Antibody Fv designs against a Streptomycetaceae acyl carrier protein

The target is an acyl carrier protein from Streptomycetaceae: MTDQQQPAPAIHPRLRDLLVHELRIEPDALNPTSTLAAIGLDSLAEVELSVLLTEEFGTPVTEDQITGLHTLENLNRFFISTSQEG

The starting Fv, numbered sequentially along each chain: VH: QVQLVQSGAEVKKPGASVKVSCKASGYTFTKTYMHWVRQAPGQGLEYMGWINPKSGDTNYAQKFQGRVTMTRDTSISTVYMEVRRLRSDDTAVYYCATLTFPGLVWGQGTLVTVSS VL: DIVMTQSPSSLSASVGDRVTITCRASQNEYGLLHWYQHEPGKAPKLLIYAADNLAGGVTSRFSGSGSGTDFTLTISTLQPEDFATYYCLQAYRNSVTFGGGTKVDIK

Computed backbone of the complex, before any changes:
Amino acid sequence: MTDQQQPAPAIHPRLRDLLVHELRIEPDALNPTSTLAAIGLDSLAEVELSVLLTEEFGTPVTEDQITGLHTLENLNRFFISTSQEG
Amino acid sequence: QVQLVQSGAEVKKPGASVKVSCKASGYTFTKTYMHWVRQAPGQGLEYMGWINPKSGDTNYAQKFQGRVTMTRDTSISTVYMEVRRLRSDDTAVYYCATLTFPGLVWGQGTLVTVSS
Amino acid sequence: DIVMTQSPSSLSASVGDRVTITCRASQNEYGLLHWYQHEPGKAPKLLIYAADNLAGGVTSRFSGSGSGTDFTLTISTLQPEDFATYYCLQAYRNSVTFGGGTKVDIK
Repeated sequence: MTDQQQPAPAIHPRLRDLLVHELRIEPDALNPTSTLAAIGLDSLAEVELSVLLTEEFGTPVTEDQITGLHTLENLNRFFISTSQEG
Repeated sequence: QVQLVQSGAEVKKPGASVKVSCKASGYTFTKTYMHWVRQAPGQGLEYMGWINPKSGDTNYAQKFQGRVTMTRDTSISTVYMEVRRLRSDDTAVYYCATLTFPGLVWGQGTLVTVSS
Repeated sequence: DIVMTQSPSSLSASVGDRVTITCRASQNEYGLLHWYQHEPGKAPKLLIYAADNLAGGVTSRFSGSGSGTDFTLTISTLQPEDFATYYCLQAYRNSVTFGGGTKVDIK
């Protein structure tokens, strides 16, 4: 039986910018279903991302919390859900 | 790190008003919404509404429209929630909460008792 | 609007039992469902984030599963300190929705 799940939202433009320009992740690697490791987010990059997201949202974000999301899709859903349009 | 500290317990008579404060620390106050949730004795959590501390915009759950006012003072990183025309069924623990990764951080709660 | 339906609303169990609580969302928009434990007199405590991730400092007796519209919290071996009310919760930007709660009582 097929799941009636909605398609994953497109990667938020600001998140894409952080990943590509700040963390130098290859744009072609940004497949939503990929693990964070598979897109090139190693442990150093996760620390750097935690700092960038902390600055972006104004609340602490830890590397362990990012690791716990596992996939780019989940990171994107987190980013969208936490973003205040502005 | 992120911490929400609420004002102390209050005892009020029916028809009065109560104003609960929630002081935030450990994050940028203006970058995340403040939510208010209450729990009456023996009941589940009940959502009351939110305030955007940057703009001051608010949104109240339908049940609380017209009786609840949320305000903020950005200079002291504090949100206020006022319930007017209190009734006995407004007796509850009132919580402020703010969204962080990965979920809400909650204040310690403020018991408001409404009795004759 | 998203409606969160928890089952059961209450249950009685013995220490050592395996307890399963379900949460159904009216639509699958975000997949970021969280589970909270609420003990009287305390702030709600995050147990599970994003359906299946154990929050820091939470005992591994708790686990979460599910995707789409159906989610499950499991307590593998119920302990005396686990008698509380459990809530599923979604937050999306400025929207917070939670279920009606499941009260777990000692048998």

All structures and outcomes here are computational predictions, and none comes from an assay.

Once heavy-chain Y33->N + T100->D are in the sequence, predicted affinity is much lower than that of the starting design. Y33 in CDR-H1 originally rests against target Q84, and T100 in CDR-H3 against target T59. The mutant has no reliable docked structure, so its contacts are unknown. Losing an aromatic surface or placing a charge in a packed site could each be responsible.

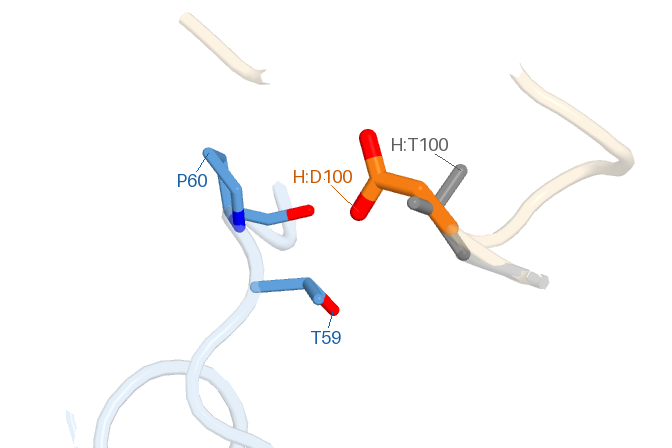
Heavy-chain T100->D is overlaid on the earlier pose near target T59 and P60, with the old side chain gray, the new one orange and target residues blue. Only one of the repeated predictions is pictured each time, with dashes for its possible hydrogen bonds; the description keeps to bonds found in a majority of the models.

The heavy-chain Y27->L mutant is predicted to gain affinity for the target, and it becomes the incumbent. Both side chains at this CDR-H1 position lie against target T59. Heavy-chain K31 picks up target G58, while light-chain Y49 loses target G68. The ring and hydroxyl appear dispensable, and the smaller leucine may let the loop settle more closely.

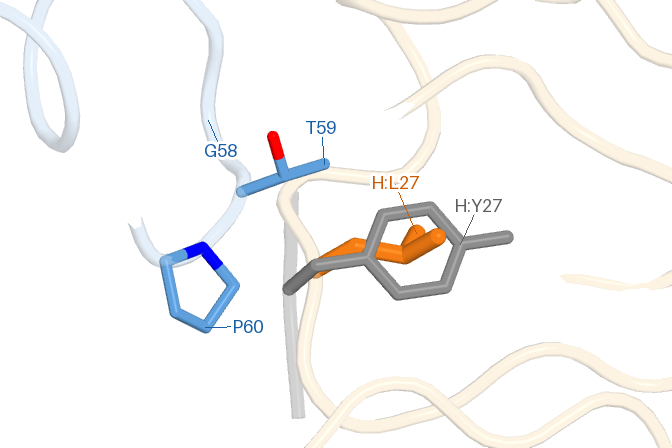
Heavy-chain Y27->L is shown with target G58, T59 and P60.

Once light-chain D52->E + R93->L are introduced, the Fv becomes a tighter binder in the model, and both mutations carry forward. In CDR-L2, D52 has no consistent contact, whereas the longer glutamate just reaches target N74. In CDR-L3, leucine gives up the arginine's contact with target I80 but keeps the backbone hydrogen bond to target S81. Light-chain Y92 gains contact with S81, and heavy-chain Y33 loses target Q84. Position 93 seems not to need a positive charge, though neither mutation can be credited alone.

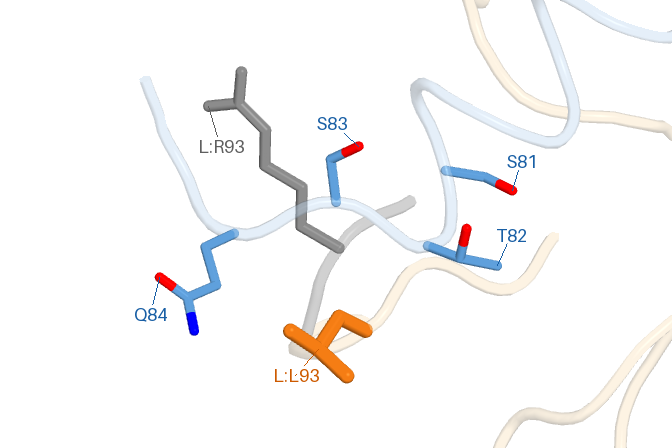
Light-chain R93->L is shown with target S81 through Q84, the old binder overlaid on the new pose.

Following heavy-chain K31->M + P102->A and light-chain E29->Y + N94->H, the complex shows severely impaired predicted binding. Methionine stays against target F57 and G58 and adds contacts with E56 and Q84, but cannot replace the lysine's hydrogen bond to the target E55 backbone. Y29 loses the backbone bond to target R77. A102 brushes target Q65 as the proline does, and H94 trades a faint contact with target E85 for a bond to the S83 backbone. Heavy-chain F101 also loses its bond to Q65, and light-chain Y92 its contact with S81. The new contacts apparently do not repay these scattered losses.

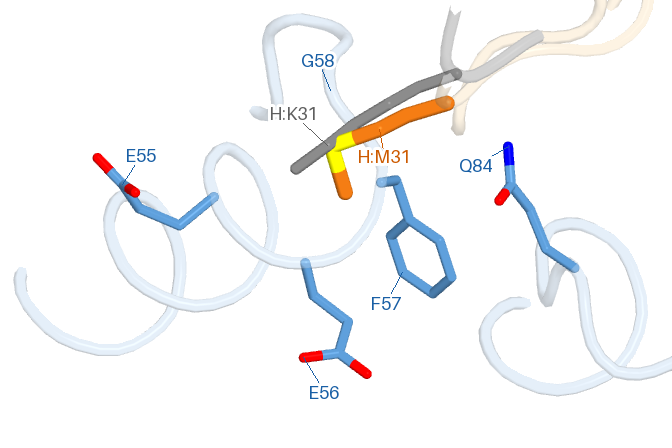
Heavy-chain K31->M is shown with target E55 through G58 and Q84.

Once light-chain A50->V is in the sequence, affinity is expected to be lower. This CDR-L2 alanine grazes target L69, and valine grazes both L69 and N74, while heavy-chain Y33 regains target Q84. The contacts do not explain the decline, although a branched side chain may fit poorly here.

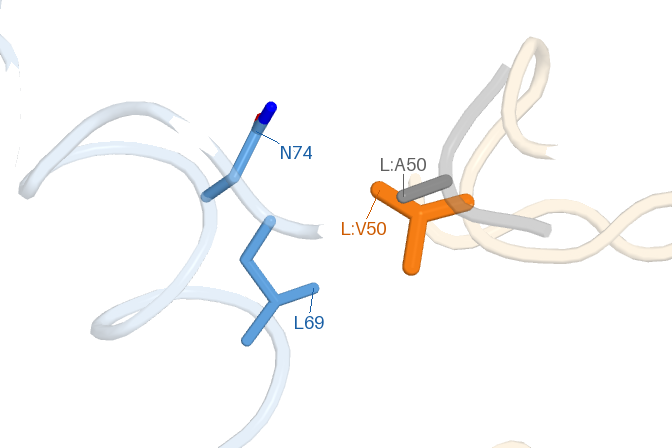
Light-chain A50->V is shown with target L69 and N74.

The heavy-chain L99->W mutant loses affinity in the prediction. Leucine in CDR-H3 sits against target T82. Tryptophan keeps that contact and reaches target F78, but the binding pose shifts. The large ring probably cannot be accommodated without disturbing the fit elsewhere.

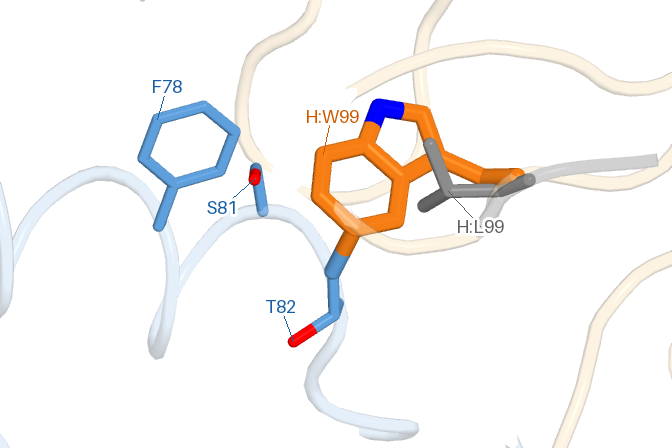
Heavy-chain L99->W is shown with target F78, S81 and T82.

Once heavy-chain K31->N and light-chain Y30->M are introduced, the Fv is modelled as a far weaker binder. Asparagine bonds to the target E56 backbone instead of E55, adds a backbone bond to Q84, and keeps F57 but loses G58. In CDR-L1, methionine preserves the contact with target P9 and adds a backbone bond to R77. Lysine's reach and positive charge may suit the acidic helix end at target E55 and E56. That would fit the K31->M result too, but neither mutant isolates the position.

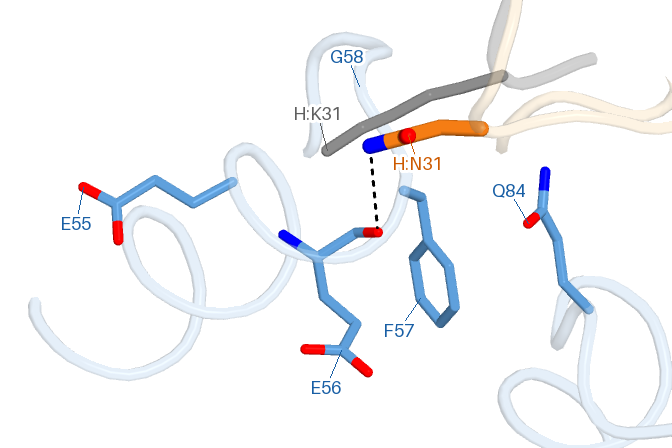
Heavy-chain K31->N is shown with target E55 through G58 and Q84.

Following heavy-chain L99->R + T100->V + F101->L and light-chain Y30->L, predicted binding is sharply impaired. In the incumbent, L99, T100 and Y30 meet target T82, T59 and P9, respectively. F101 nestles among target V61, Q65, L69 and F78 and makes a backbone bond to Q65. The model cannot place the mutant with confidence. Putting a charged arginine near this largely nonpolar patch is one possible cause among several.

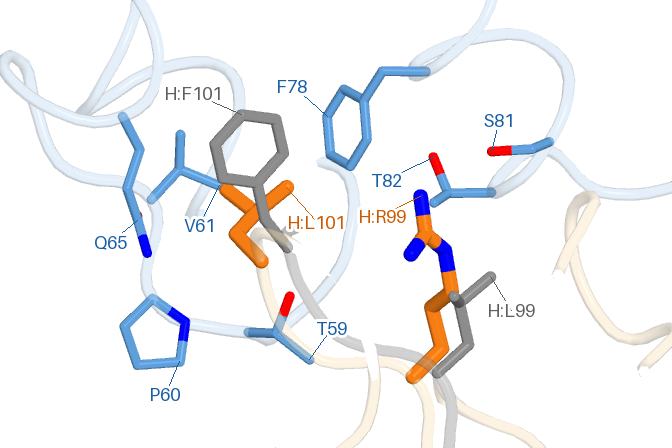
Heavy-chain F101->L and L99->R are overlaid on the earlier pose near target T59 through V61, Q65, F78, S81 and T82.

Once heavy-chain L27->G and light-chain N94->R are in the sequence, computed affinity is far lower. Glycine gives up target T59 and only skims G58, and heavy-chain V2 loses target P60. Arginine exchanges a slight contact with target E85 for a bond to the backbone of the terminal G86. A bond to a probably mobile tail may be poor compensation for the packing lost along the target's G58–P60 loop.

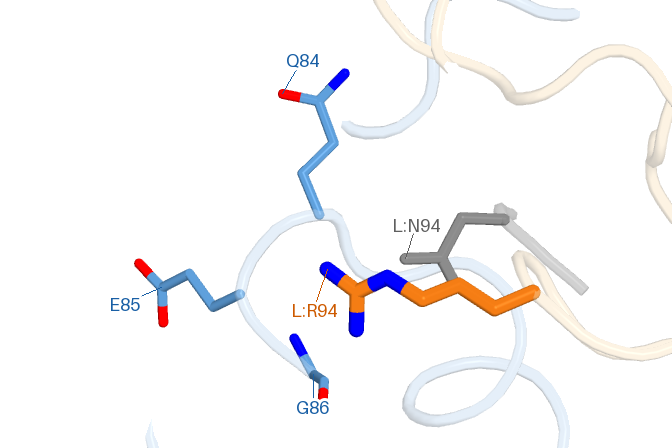
Light-chain N94->R is shown with target Q84, E85 and G86.

The heavy-chain G26->I + L99->G mutant is predicted to lose a great deal of affinity. G26 in CDR-H1 only brushes target P60, while L99 covers target T82. No dependable complex emerges. Removing the leucine could leave a gap and loosen CDR-H3, while isoleucine could strain a turn suited to glycine.

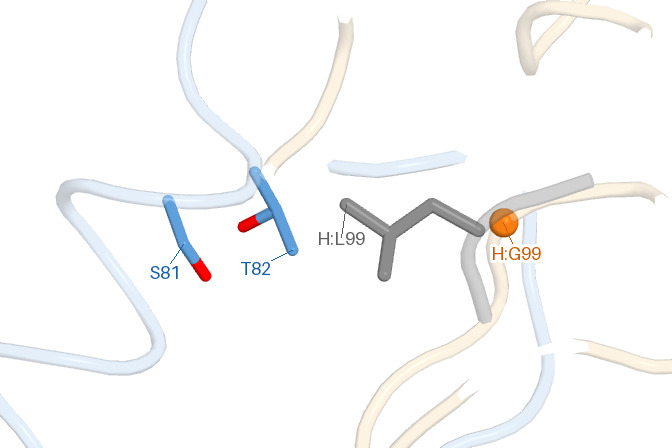
Heavy-chain L99->G is overlaid on the earlier pose near target S81 and T82.

Once light-chain Y49->N + L93->H are introduced, the Fv becomes a weaker binder by prediction. The framework tyrosine lies against target G68 and L69, where asparagine makes no lasting contact. Histidine keeps the backbone bond to target S81 and spreads across T82, S83 and Q84, and heavy-chain V2 gains target T59. Since position 93 adds contacts, the lost tyrosine is the likelier cost.

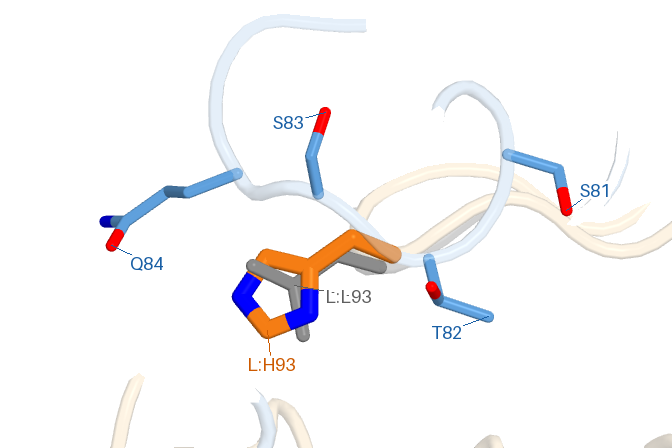
Light-chain L93->H is shown with target S81 through Q84.

Following heavy-chain K31->Y + F101->R and light-chain G31->D + A91->S, modelled binding is greatly impaired. These mutations remove the lysine that bonds to target E55 and the ring that meets target L69 and F78. They also add polar groups where G31 grazes target R77 and S81, and where A91 grazes S81. With no trustworthy pose for the mutant, the effects cannot be separated.

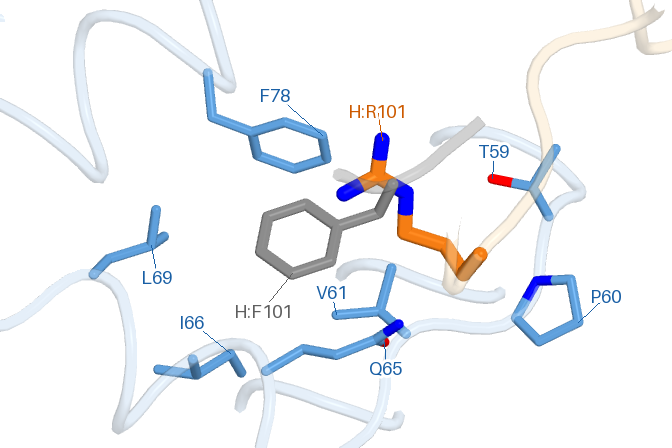
Heavy-chain F101->R is overlaid on the earlier pose near target T59 through V61, Q65, I66, L69 and F78.

Once heavy-chain G26->N is in the sequence, predicted affinity is lower. Asparagine touches target P60 as lightly as glycine does. However, heavy-chain V2 moves from P60 to T59, and light-chain N53 loses its bond to the target G68 backbone. The effect looks indirect, perhaps because glycine permits a loop shape that other residues disturb.

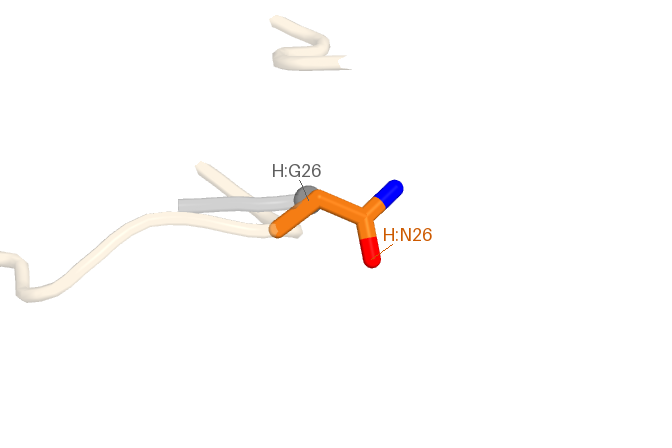
Heavy-chain G26->N is shown, with no target residue close enough to draw.

The light-chain N28->K + Y30->R + Y92->F + L93->F mutant is expected to lose much of its affinity. In the incumbent, N28 skims target Q6, P7 and R77, and Y30 rests on P9. Y92 lies against target S81, to which L93 makes its backbone bond. The mutant cannot be docked with confidence. New positive charges near target R77 could be repulsive, though the CDR-L3 mutations may also contribute.

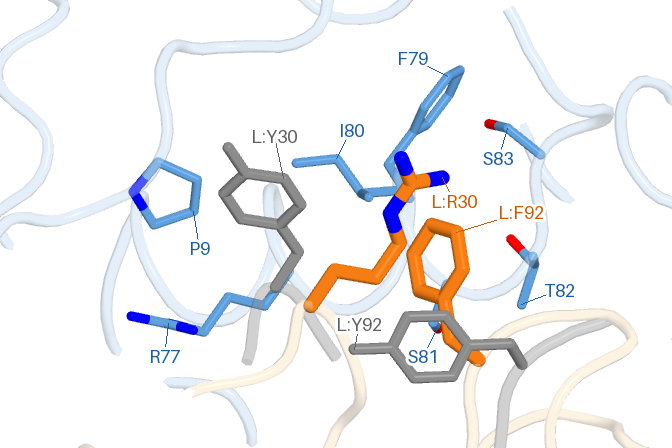
Light-chain Y30->R and Y92->F are overlaid on the earlier pose near target P9, R77 and F79 through S83.

Once heavy-chain F101->R is introduced alone, the Fv is predicted to be a much weaker binder. The phenylalanine's contacts with target V61, Q65, L69 and F78 give way to no credible pose. Burying a charge among these mostly hydrophobic residues is probably costly, and this mutation could by itself account for the earlier decline in the mutant containing it.

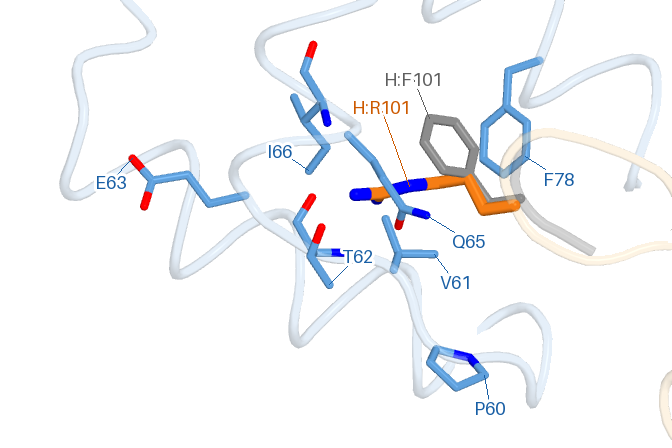
Heavy-chain F101->R is overlaid on the earlier pose near target P60 through E63, Q65, I66 and F78.

Following heavy-chain F101->L and light-chain E29->F + Y30->D + L93->F, the complex shows greatly improved predicted binding, and this mutant becomes the incumbent. L101 keeps hydrophobic contact with target L69 and F78 and still meets Q65, though it loses V61 and the backbone bond. F29 retains its backbone bond to target R77. D30 adds its own while staying against P9, and its negative charge may complement the arginine. F93 holds the bond to target S81 and extends over T82, S83 and Q84, and heavy-chain Y33 regains Q84. No single mutation can take the credit. L101 and F93 each appeared in a much poorer mutant, so their value may depend on the accompanying residues.

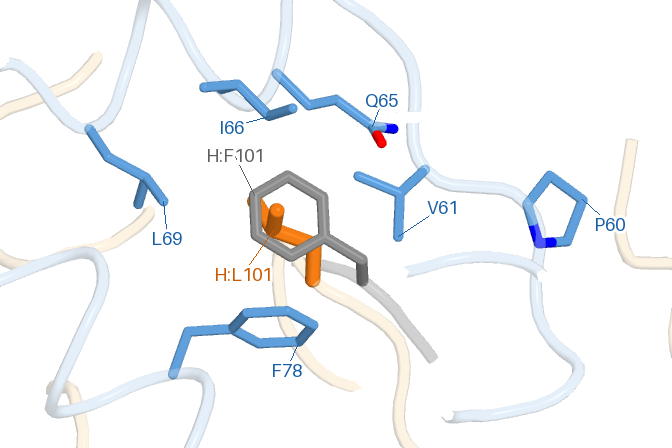
Heavy-chain F101->L is shown with target P60, V61, Q65, I66, L69 and F78.

Once heavy-chain L27->V + L99->S are in the sequence, computed affinity is lower than the incumbent's. Valine still meets target T59, but serine leaves target T82 and only grazes T59. The lost leucine packing at position 99 is the more visible explanation, although the shorter valine may share the cost.

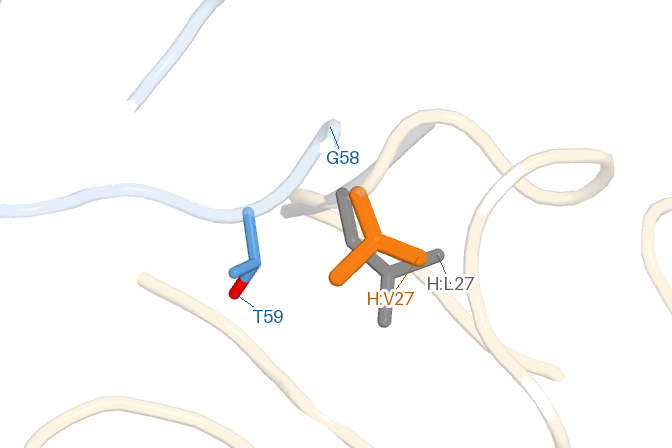
Heavy-chain L27->V is shown with target G58 and T59.

The best design carries heavy-chain Y27->L + F101->L and light-chain E29->F + Y30->D + D52->E + R93->F. It has a confidently modelled interface and is predicted to bind far better than the start.

Its sequence is: VH: QVQLVQSGAEVKKPGASVKVSCKASGLTFTKTYMHWVRQAPGQGLEYMGWINPKSGDTNYAQKFQGRVTMTRDTSISTVYMEVRRLRSDDTAVYYCATLTLPGLVWGQGTLVTVSS VL: DIVMTQSPSSLSASVGDRVTITCRASQNFDGLLHWYQHEPGKAPKLLIYAAENLAGGVTSRFSGSGSGTDFTLTISTLQPEDFATYYCLQAYFNSVTFGGGTKVDIK

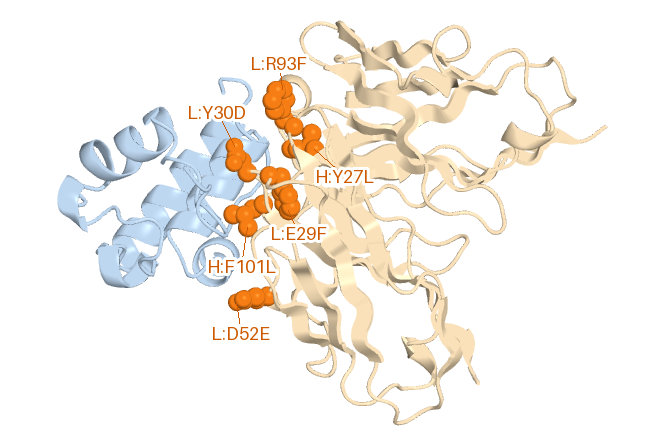
The final complex is shown with the target pale blue, the binder pale orange and side chains that differ from the start as orange spheres.

For this target, the predictions favor an uncharged hydrophobic residue at heavy-chain 101 against target L69 and F78, and a medium-sized one, leucine, at heavy-chain 99 against T82. Along target E55 through P60, they favor heavy-chain G26, L27 and K31, with T28 making a backbone bond to G58 and T100 resting on T59. On the light chain, they favor a small A50, Y49 and N53 against target G68, and backbone bonds from positions 29 and 30 to R77 and from 93 to S81. The best combination supplies those bonds with F29, an acidic D30 and an aromatic F93 covering target T82 through Q84.

The clearest things to avoid are arginine at heavy-chain 101, tryptophan at heavy-chain 99, asparagine at heavy-chain 26 and valine at light-chain 50, each of which lowers predicted binding alone. Evidence from combined mutations also argues against shrinking heavy-chain L99 or light-chain Y49, replacing heavy-chain K31, and placing positive charge near target R77.